A phenylalanine sits among other aromatic side chains on the helical face of this target, a DUF3806 domain-containing protein from Xanthomonadaceae. Charged residues and a short loop lie nearby.

The target sequence is MAENFTEDRRIQEIAEAYSMDAIDFARDHFKLELDWRDGSVAHIETMLSVFHDQLAKAEPSDEQIFGFAKMFGSYVGEVFRRNHGATWGLVKLGGESFPGLQASDSSGLFCPWERTRRRILNGSQDNVWDYYQALVTRDGGNGAAPTSITPMMQKKSWWDRLRGV

The starting design, a 67-residue helical minibinder, is MTEEEISFFEILSIFFDGDALKEFLKLIKELKKAGEEEEEIILEKLREILKKHPGSLSFRARLFLEQ

A model of the two together, with the target as the first chain:
Amino acid sequence: MAENFTEDRRIQEIAEAYSMDAIDFARDHFKLELDWRDGSVAHIETMLSVFHDQLAKAEPSDEQIFGFAKMFGSYVGEVFRRNHGATWGLVKLGGESFPGLQASDSSGLFCPWERTRRRILNGSQDNVWDYYQALVTRDGGNGAAPTSITPMMQKKSWWDRLRGV
Amino acid sequence: MTEEEISFFEILSIFFDGDALKEFLKLIKELKKAGEEEEEIILEKLREILKKHPGSLSFRARLFLEQ
Repeated sequence: MAENFTEDRRIQEIAEAYSMDAIDFARDHFKLELDWRDGSVAHIETMLSVFHDQLAKAEPSDEQIFGFAKMFGSYVGEVFRRNHGATWGLVKLGGESFPGLQASDSSGLFCPWERTRRRILNGSQDNVWDYYQALVTRDGGNGAAPTSITPMMQKKSWWDRLRGV
Repeated sequence: MTEEEISFFEILSIFFDGDALKEFLKLIKELKKAGEEEEEIILEKLREILKKHPGSLSFRARLFLEQ
């Protein structure tokens, strides 16, 4: 039977592009080097903590927040894929599909775009470096899901949000 | 305002170009000089520009997706 995961090479190409944007962003705005090693995910967490702390004053739009989430989450997913093995695709959760990965060794599913979005919105309870370390220890997390399931009539798919700006 | 708070608005300017960017940077310059009463007025103007221009953060990925 089909798994709750469908491989999609187009998502990998997008994630690779976002990862390059994340590297440029970290260098240009934070003087941080993202070097594709596991430890660099701690730098992602540092940047996400700044974004969280500034939300109330700056009030960026949901689209702007999602843009950062895709950029940072793509880098996190790519670090895992490159160092530990995974495949990008669509992860099915609660009747919806989300861009994410399946770990090669454990077949575990995880959604780093959604995790980084939650980190920005909710704060340190959704720490991304802790999450990443747990994924590595288990060879991929299982059931990394969105914080909530919203009504279908009022939700856009993650694909629609990716294409829309 | 702290230097970190002002720096964060400079980071957010990456969503804009053209006249919107010029206005946004001008407001940031004014914010650096502002007294406490002026700060909130300027912050609201910055927030309005952010809302009007949700934009695309990721230039490489956006160009790829739109092909």

All structures and effects here come from computation, and none has been confirmed by experiment. Each mutant is built on the running best and compared with it.

Problem: What does L50E do in the binder's third helix?

Solution: Predicted affinity is lower, so the starting design stays. Leucine makes a backbone hydrogen bond to target Q64, while the mutant has no reliable pose. A negative charge may be unwelcome so close to target E59.

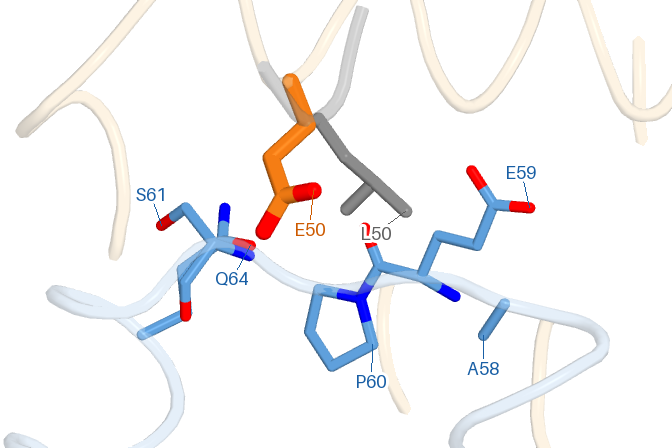
L50E laid onto the earlier pose near target A58, E59 and Q64, with the old side chain gray, the new one orange and target residues blue. Throughout, dashed lines are the polar contacts of just the one model drawn; some don't hold up in repeat predictions, and the text doesn't count them.

Problem: How does P54E fare in the loop after that helix?

Solution: It is predicted to diminish binding and is dropped. Proline packs against target E63, and the mutant cannot be placed with confidence. Charge repulsion or a floppier loop could be responsible.

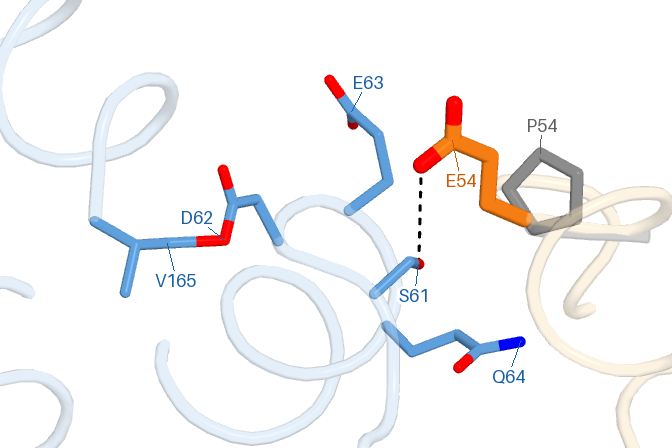
P54E with target D62, E63 and Q64.

Problem: What happens with L50Q in the third helix?

Solution: This is a large predicted gain and becomes the running best. Glutamine trades leucine's backbone bond to target Q64 for packing against it. It also hydrogen bonds to the backbone of target A58 and E59, and its own backbone bonds to target S61. Elsewhere, binder I11 reaches target F68 and binder L12 reaches target P60.

Glutamine's amide can donate hydrogen bonds to backbone carbonyls, which a charged glutamate cannot. That probably explains why two such similar shapes fare so differently.

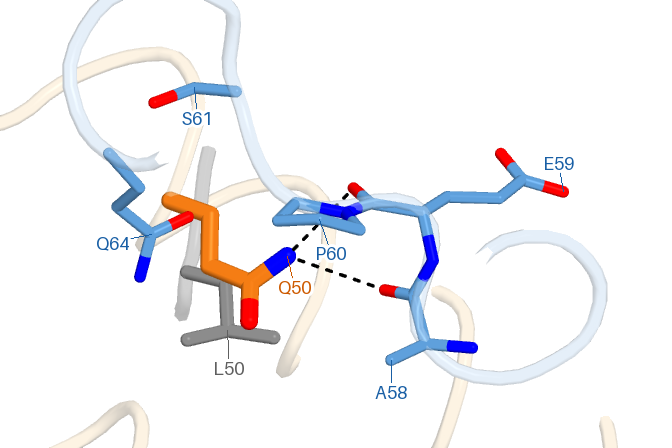
L50Q with target A58, E59, S61 and Q64.

Problem: What follows from F9V in the first helix plus L57I in the loop?

Solution: Predicted affinity is much lower, and neither is kept. Binder F9 rests on target A58, and binder L57 on target G67 and F68. The mutant's placement is uncertain, and either substitution could be the cause.

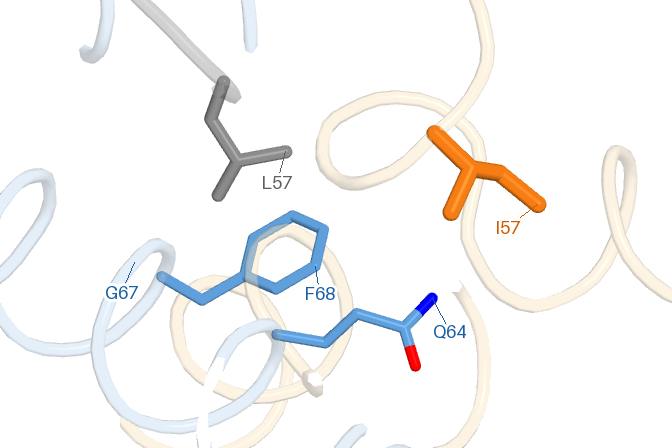
L57I laid onto the earlier pose, with target Q64, G67 and F68.

Problem: How does Q50Y compare with the running best?

Solution: It brings a large predicted loss, so glutamine stays. No dependable pose emerges. Tyrosine can donate a hydrogen bond, but its rigid ring probably cannot follow glutamine's path to the backbone of target A58 and E59.

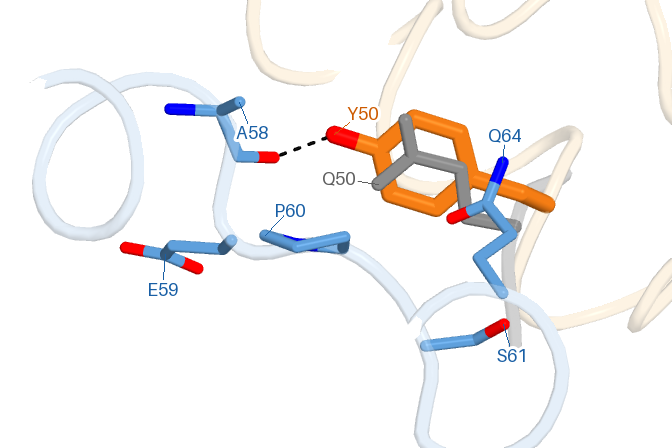
Q50Y with target A58, E59 and Q64.

Problem: What about E5K in the first helix together with L57V?

Solution: The pair is predicted to diminish binding sharply and is discarded. Binder E5 lies against target K57, where lysine would bring like charges together, and valine may fall short of target G67 and F68. With two substitutions and no trustworthy pose, the cause stays open.

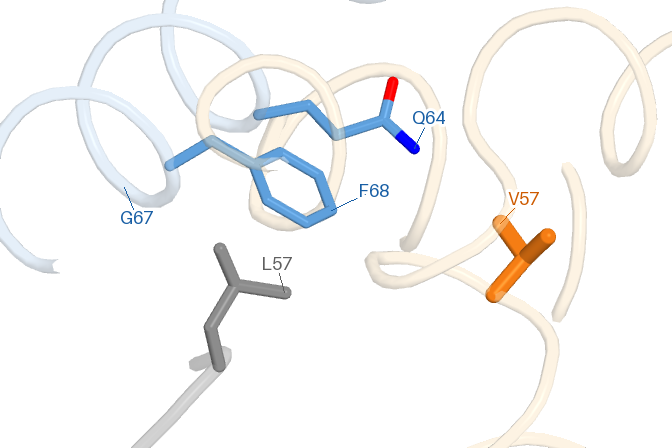
L57V laid onto the earlier pose, with target Q64, G67 and F68.

Problem: What do the neighboring substitutions E4T and E5Y do?

Solution: Predicted affinity is far lower, and both are left behind. Binder position 4 still only grazes target Q54, and tyrosine packs on target K57 as glutamate does. Binder M1 loses target K57 and binder L57 loses target G67, though other contacts form. Removing two negative charges near a lysine may matter, but the contacts do not explain so large a drop.

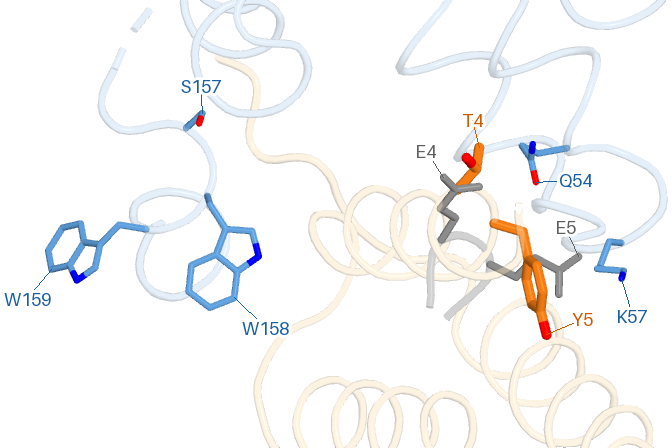
E4T and E5Y with target Q54, K57 and W159.

Problem: How does E5D fare alongside F8Y in the first helix?

Solution: The result is a large predicted loss, and the running best stands. Binder F8 nestles among target V50, F51, Q54 and A58, where an added hydroxyl may not fit. Aspartate keeps the charge near target K57 but shortens its reach. The pose is unreliable, and the two effects cannot be separated.

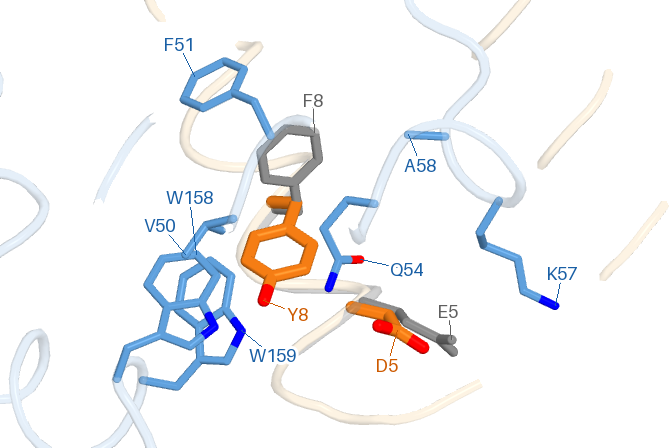
E5D and F8Y laid onto the earlier pose, with target V50, F51, Q54 and K57.

Problem: What is the effect of R47A in the third helix?

Solution: Predicted affinity is lower, so arginine stays. It hydrogen bonds to the backbone of target K57 and both packs on and forms a salt bridge with target E59. Alanine merely brushes that glutamate, which suggests the position needs length and positive charge.

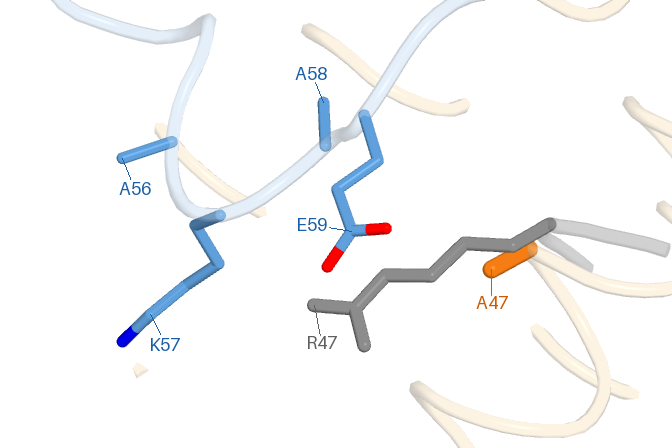
R47A with target K57 and E59.

Problem: What does F64V do in the fourth helix?

Solution: It is predicted to boost binding and joins the running best. Valine keeps the ring's packing on target E13 and I14 and adds a backbone hydrogen bond to target R10. The smaller side chain may let the helix settle closer.

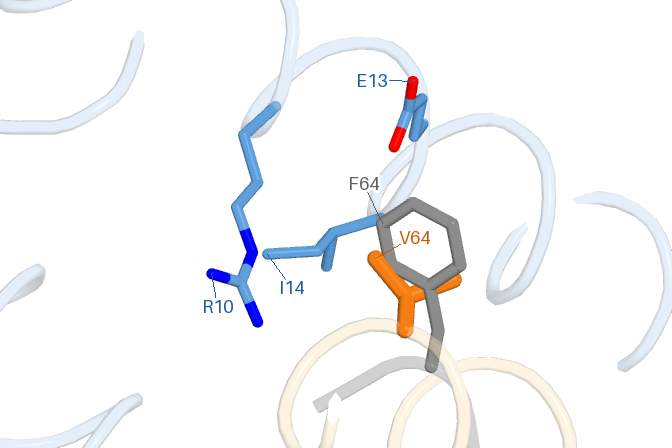
F64V with target R10, E13 and I14.

Problem: What happens when Q50L restores the original leucine?

Solution: Predicted affinity is much lower, and glutamine is retained. The hydrogen bonds to target A58 and E59 give way to the old backbone bond to target Q64. Binder I11 loses target F68 and binder L12 loses target P60, suggesting that glutamine also helps seat the first helix.

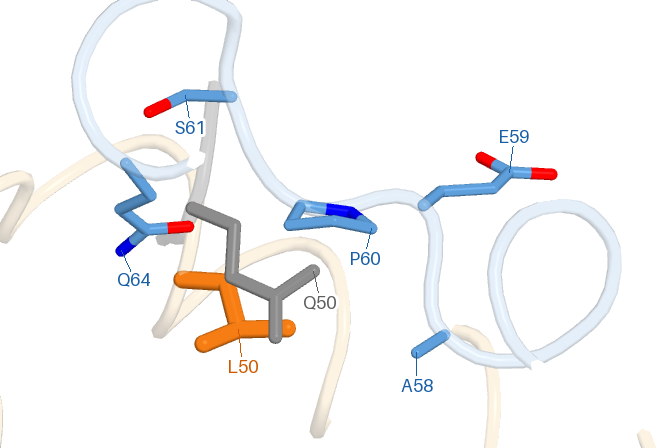
Q50L with target A58, E59 and Q64.

Problem: How does F16A fare in the loop after the first helix?

Solution: This is a large predicted loss and is set aside. Phenylalanine only skims target Q64, and alanine has no lasting target contact, so the interface offers little explanation. The larger side chain may support the binder's own fold.

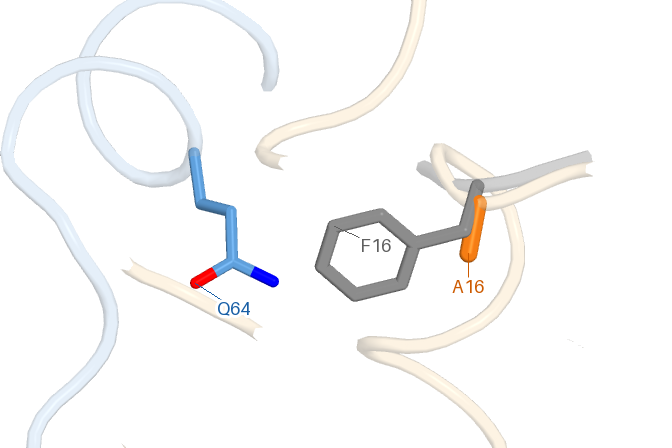
F16A with target Q64.

Problem: What comes of S7W in the first helix?

Solution: Predicted affinity is higher, and the mutant becomes the running best. Serine has no consistent partner, whereas tryptophan packs on target F30, V50, W158, W159 and L162. Covering this hydrophobic patch plausibly outweighs binder I11 losing target F30 and binder L65 losing target L162.

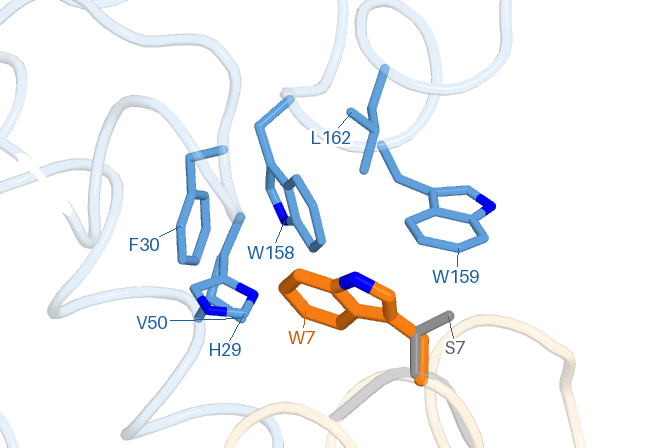
S7W with target F30, V50, W158, W159 and L162.

Problem: What results from R47K plus A61V in the fourth helix?

Solution: The pair gives a predicted gain, and both carry forward. Lysine preserves arginine's contacts with target K57 and E59. Valine packs on target A17 and Y18, where alanine has no steady contact in the running best. Binder I11 also gains target F51 and binder F15 gains target G67 and F68, while binder W7 loses target W159. The added packing may help, but neither substitution is tested alone.

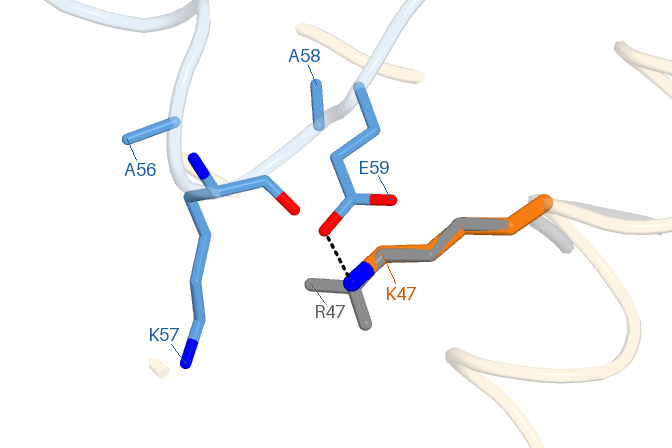
R47K with target K57 and E59.

Problem: What does D19E do in the second helix?

Solution: Predicted affinity is about the same, so aspartate stays. Neither side chain holds a contact with the target, and the charge is unchanged.

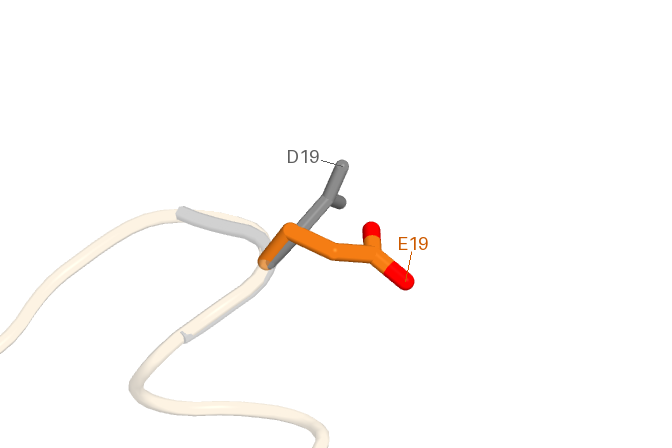
D19E, with no target residue close enough to draw.

Problem: How do the loop substitutions F16L and L57P fare together?

Solution: They are predicted to boost binding and enter the running best. Binder L16 gives up phenylalanine's faint touch on target Q64. Binder L57 by now only grazes target Y18 and L162, and proline grazes just the tyrosine. These contacts do not explain the gain. Proline may stiffen the loop while leucine keeps enough bulk for the fold, but the credit cannot be divided.

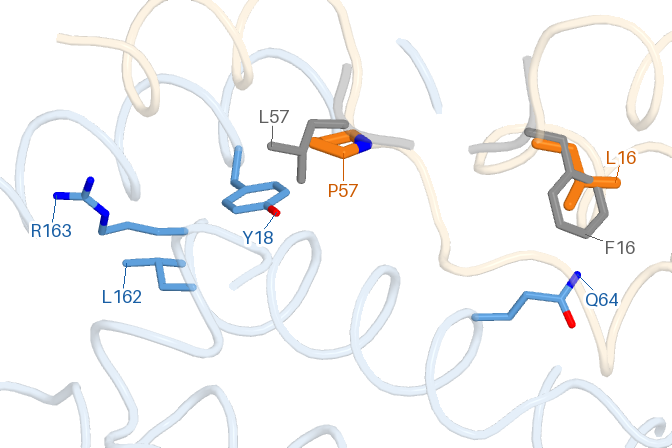
F16L and L57P with target Y18, Q64 and L162.

Problem: What is the effect of F24Y in the second helix?

Solution: Predicted affinity is essentially unchanged, and phenylalanine stays. Neither ring engages the target steadily. Elsewhere, binder F9 gains target K57 while binder I11 loses target F68.

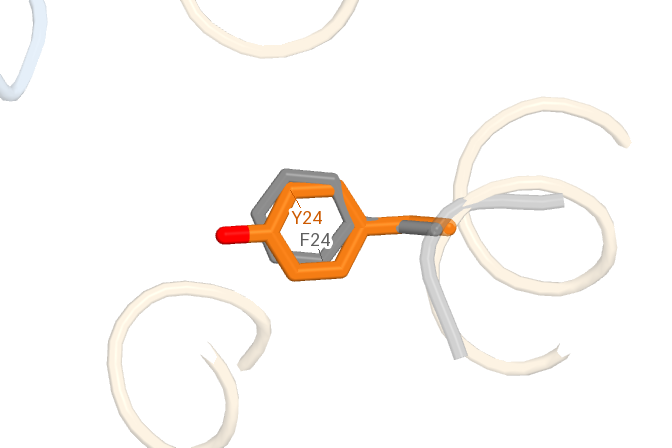
F24Y, with no target residue close enough to draw.

The best design overall carries S7W, F16L, R47K, L50Q, L57P, A61V and F64V. Its modelled interface is confident, and its predicted affinity is far higher than at the start.

Its sequence is MTEEEIWFFEILSIFLDGDALKEFLKLIKELKKAGEEEEEIILEKLKEIQKKHPGSPSFRVRLVLEQ

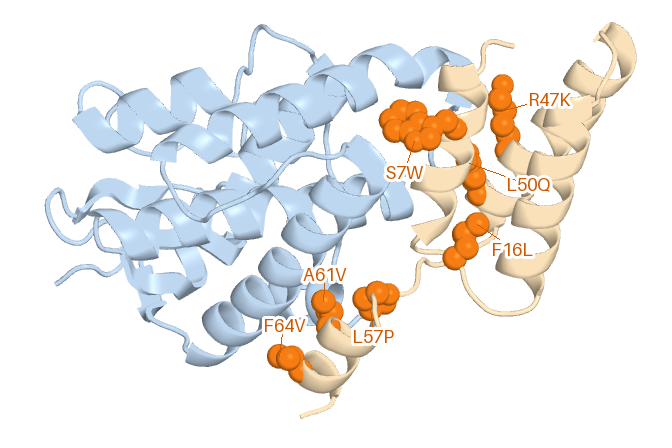
The final complex, with the target pale blue, the binder pale orange and side chains that differ from the start as orange spheres.

The predictions favor a hydrophobic first helix, with binder W7, F8, I11, L12 and I14 covering target F25, F30, V50, F51 and F68. At the target's loop, they favor glutamine at binder position 50 to bond with the backbone of A58 and E59, and a long positive side chain at binder position 47 to pair with target E59. In the fourth helix, compact valines at binder positions 61 and 64 suit target A17, Y18, E13 and I14, while binder R60, never varied, pairs with target D21 and D24.

They disfavor glutamate, tyrosine or leucine at binder position 50, glutamate at 54, and alanine at 16 or 47. Binder E5, F8 and F9 also look worth keeping, although their replacements bring predicted losses only as parts of pairs.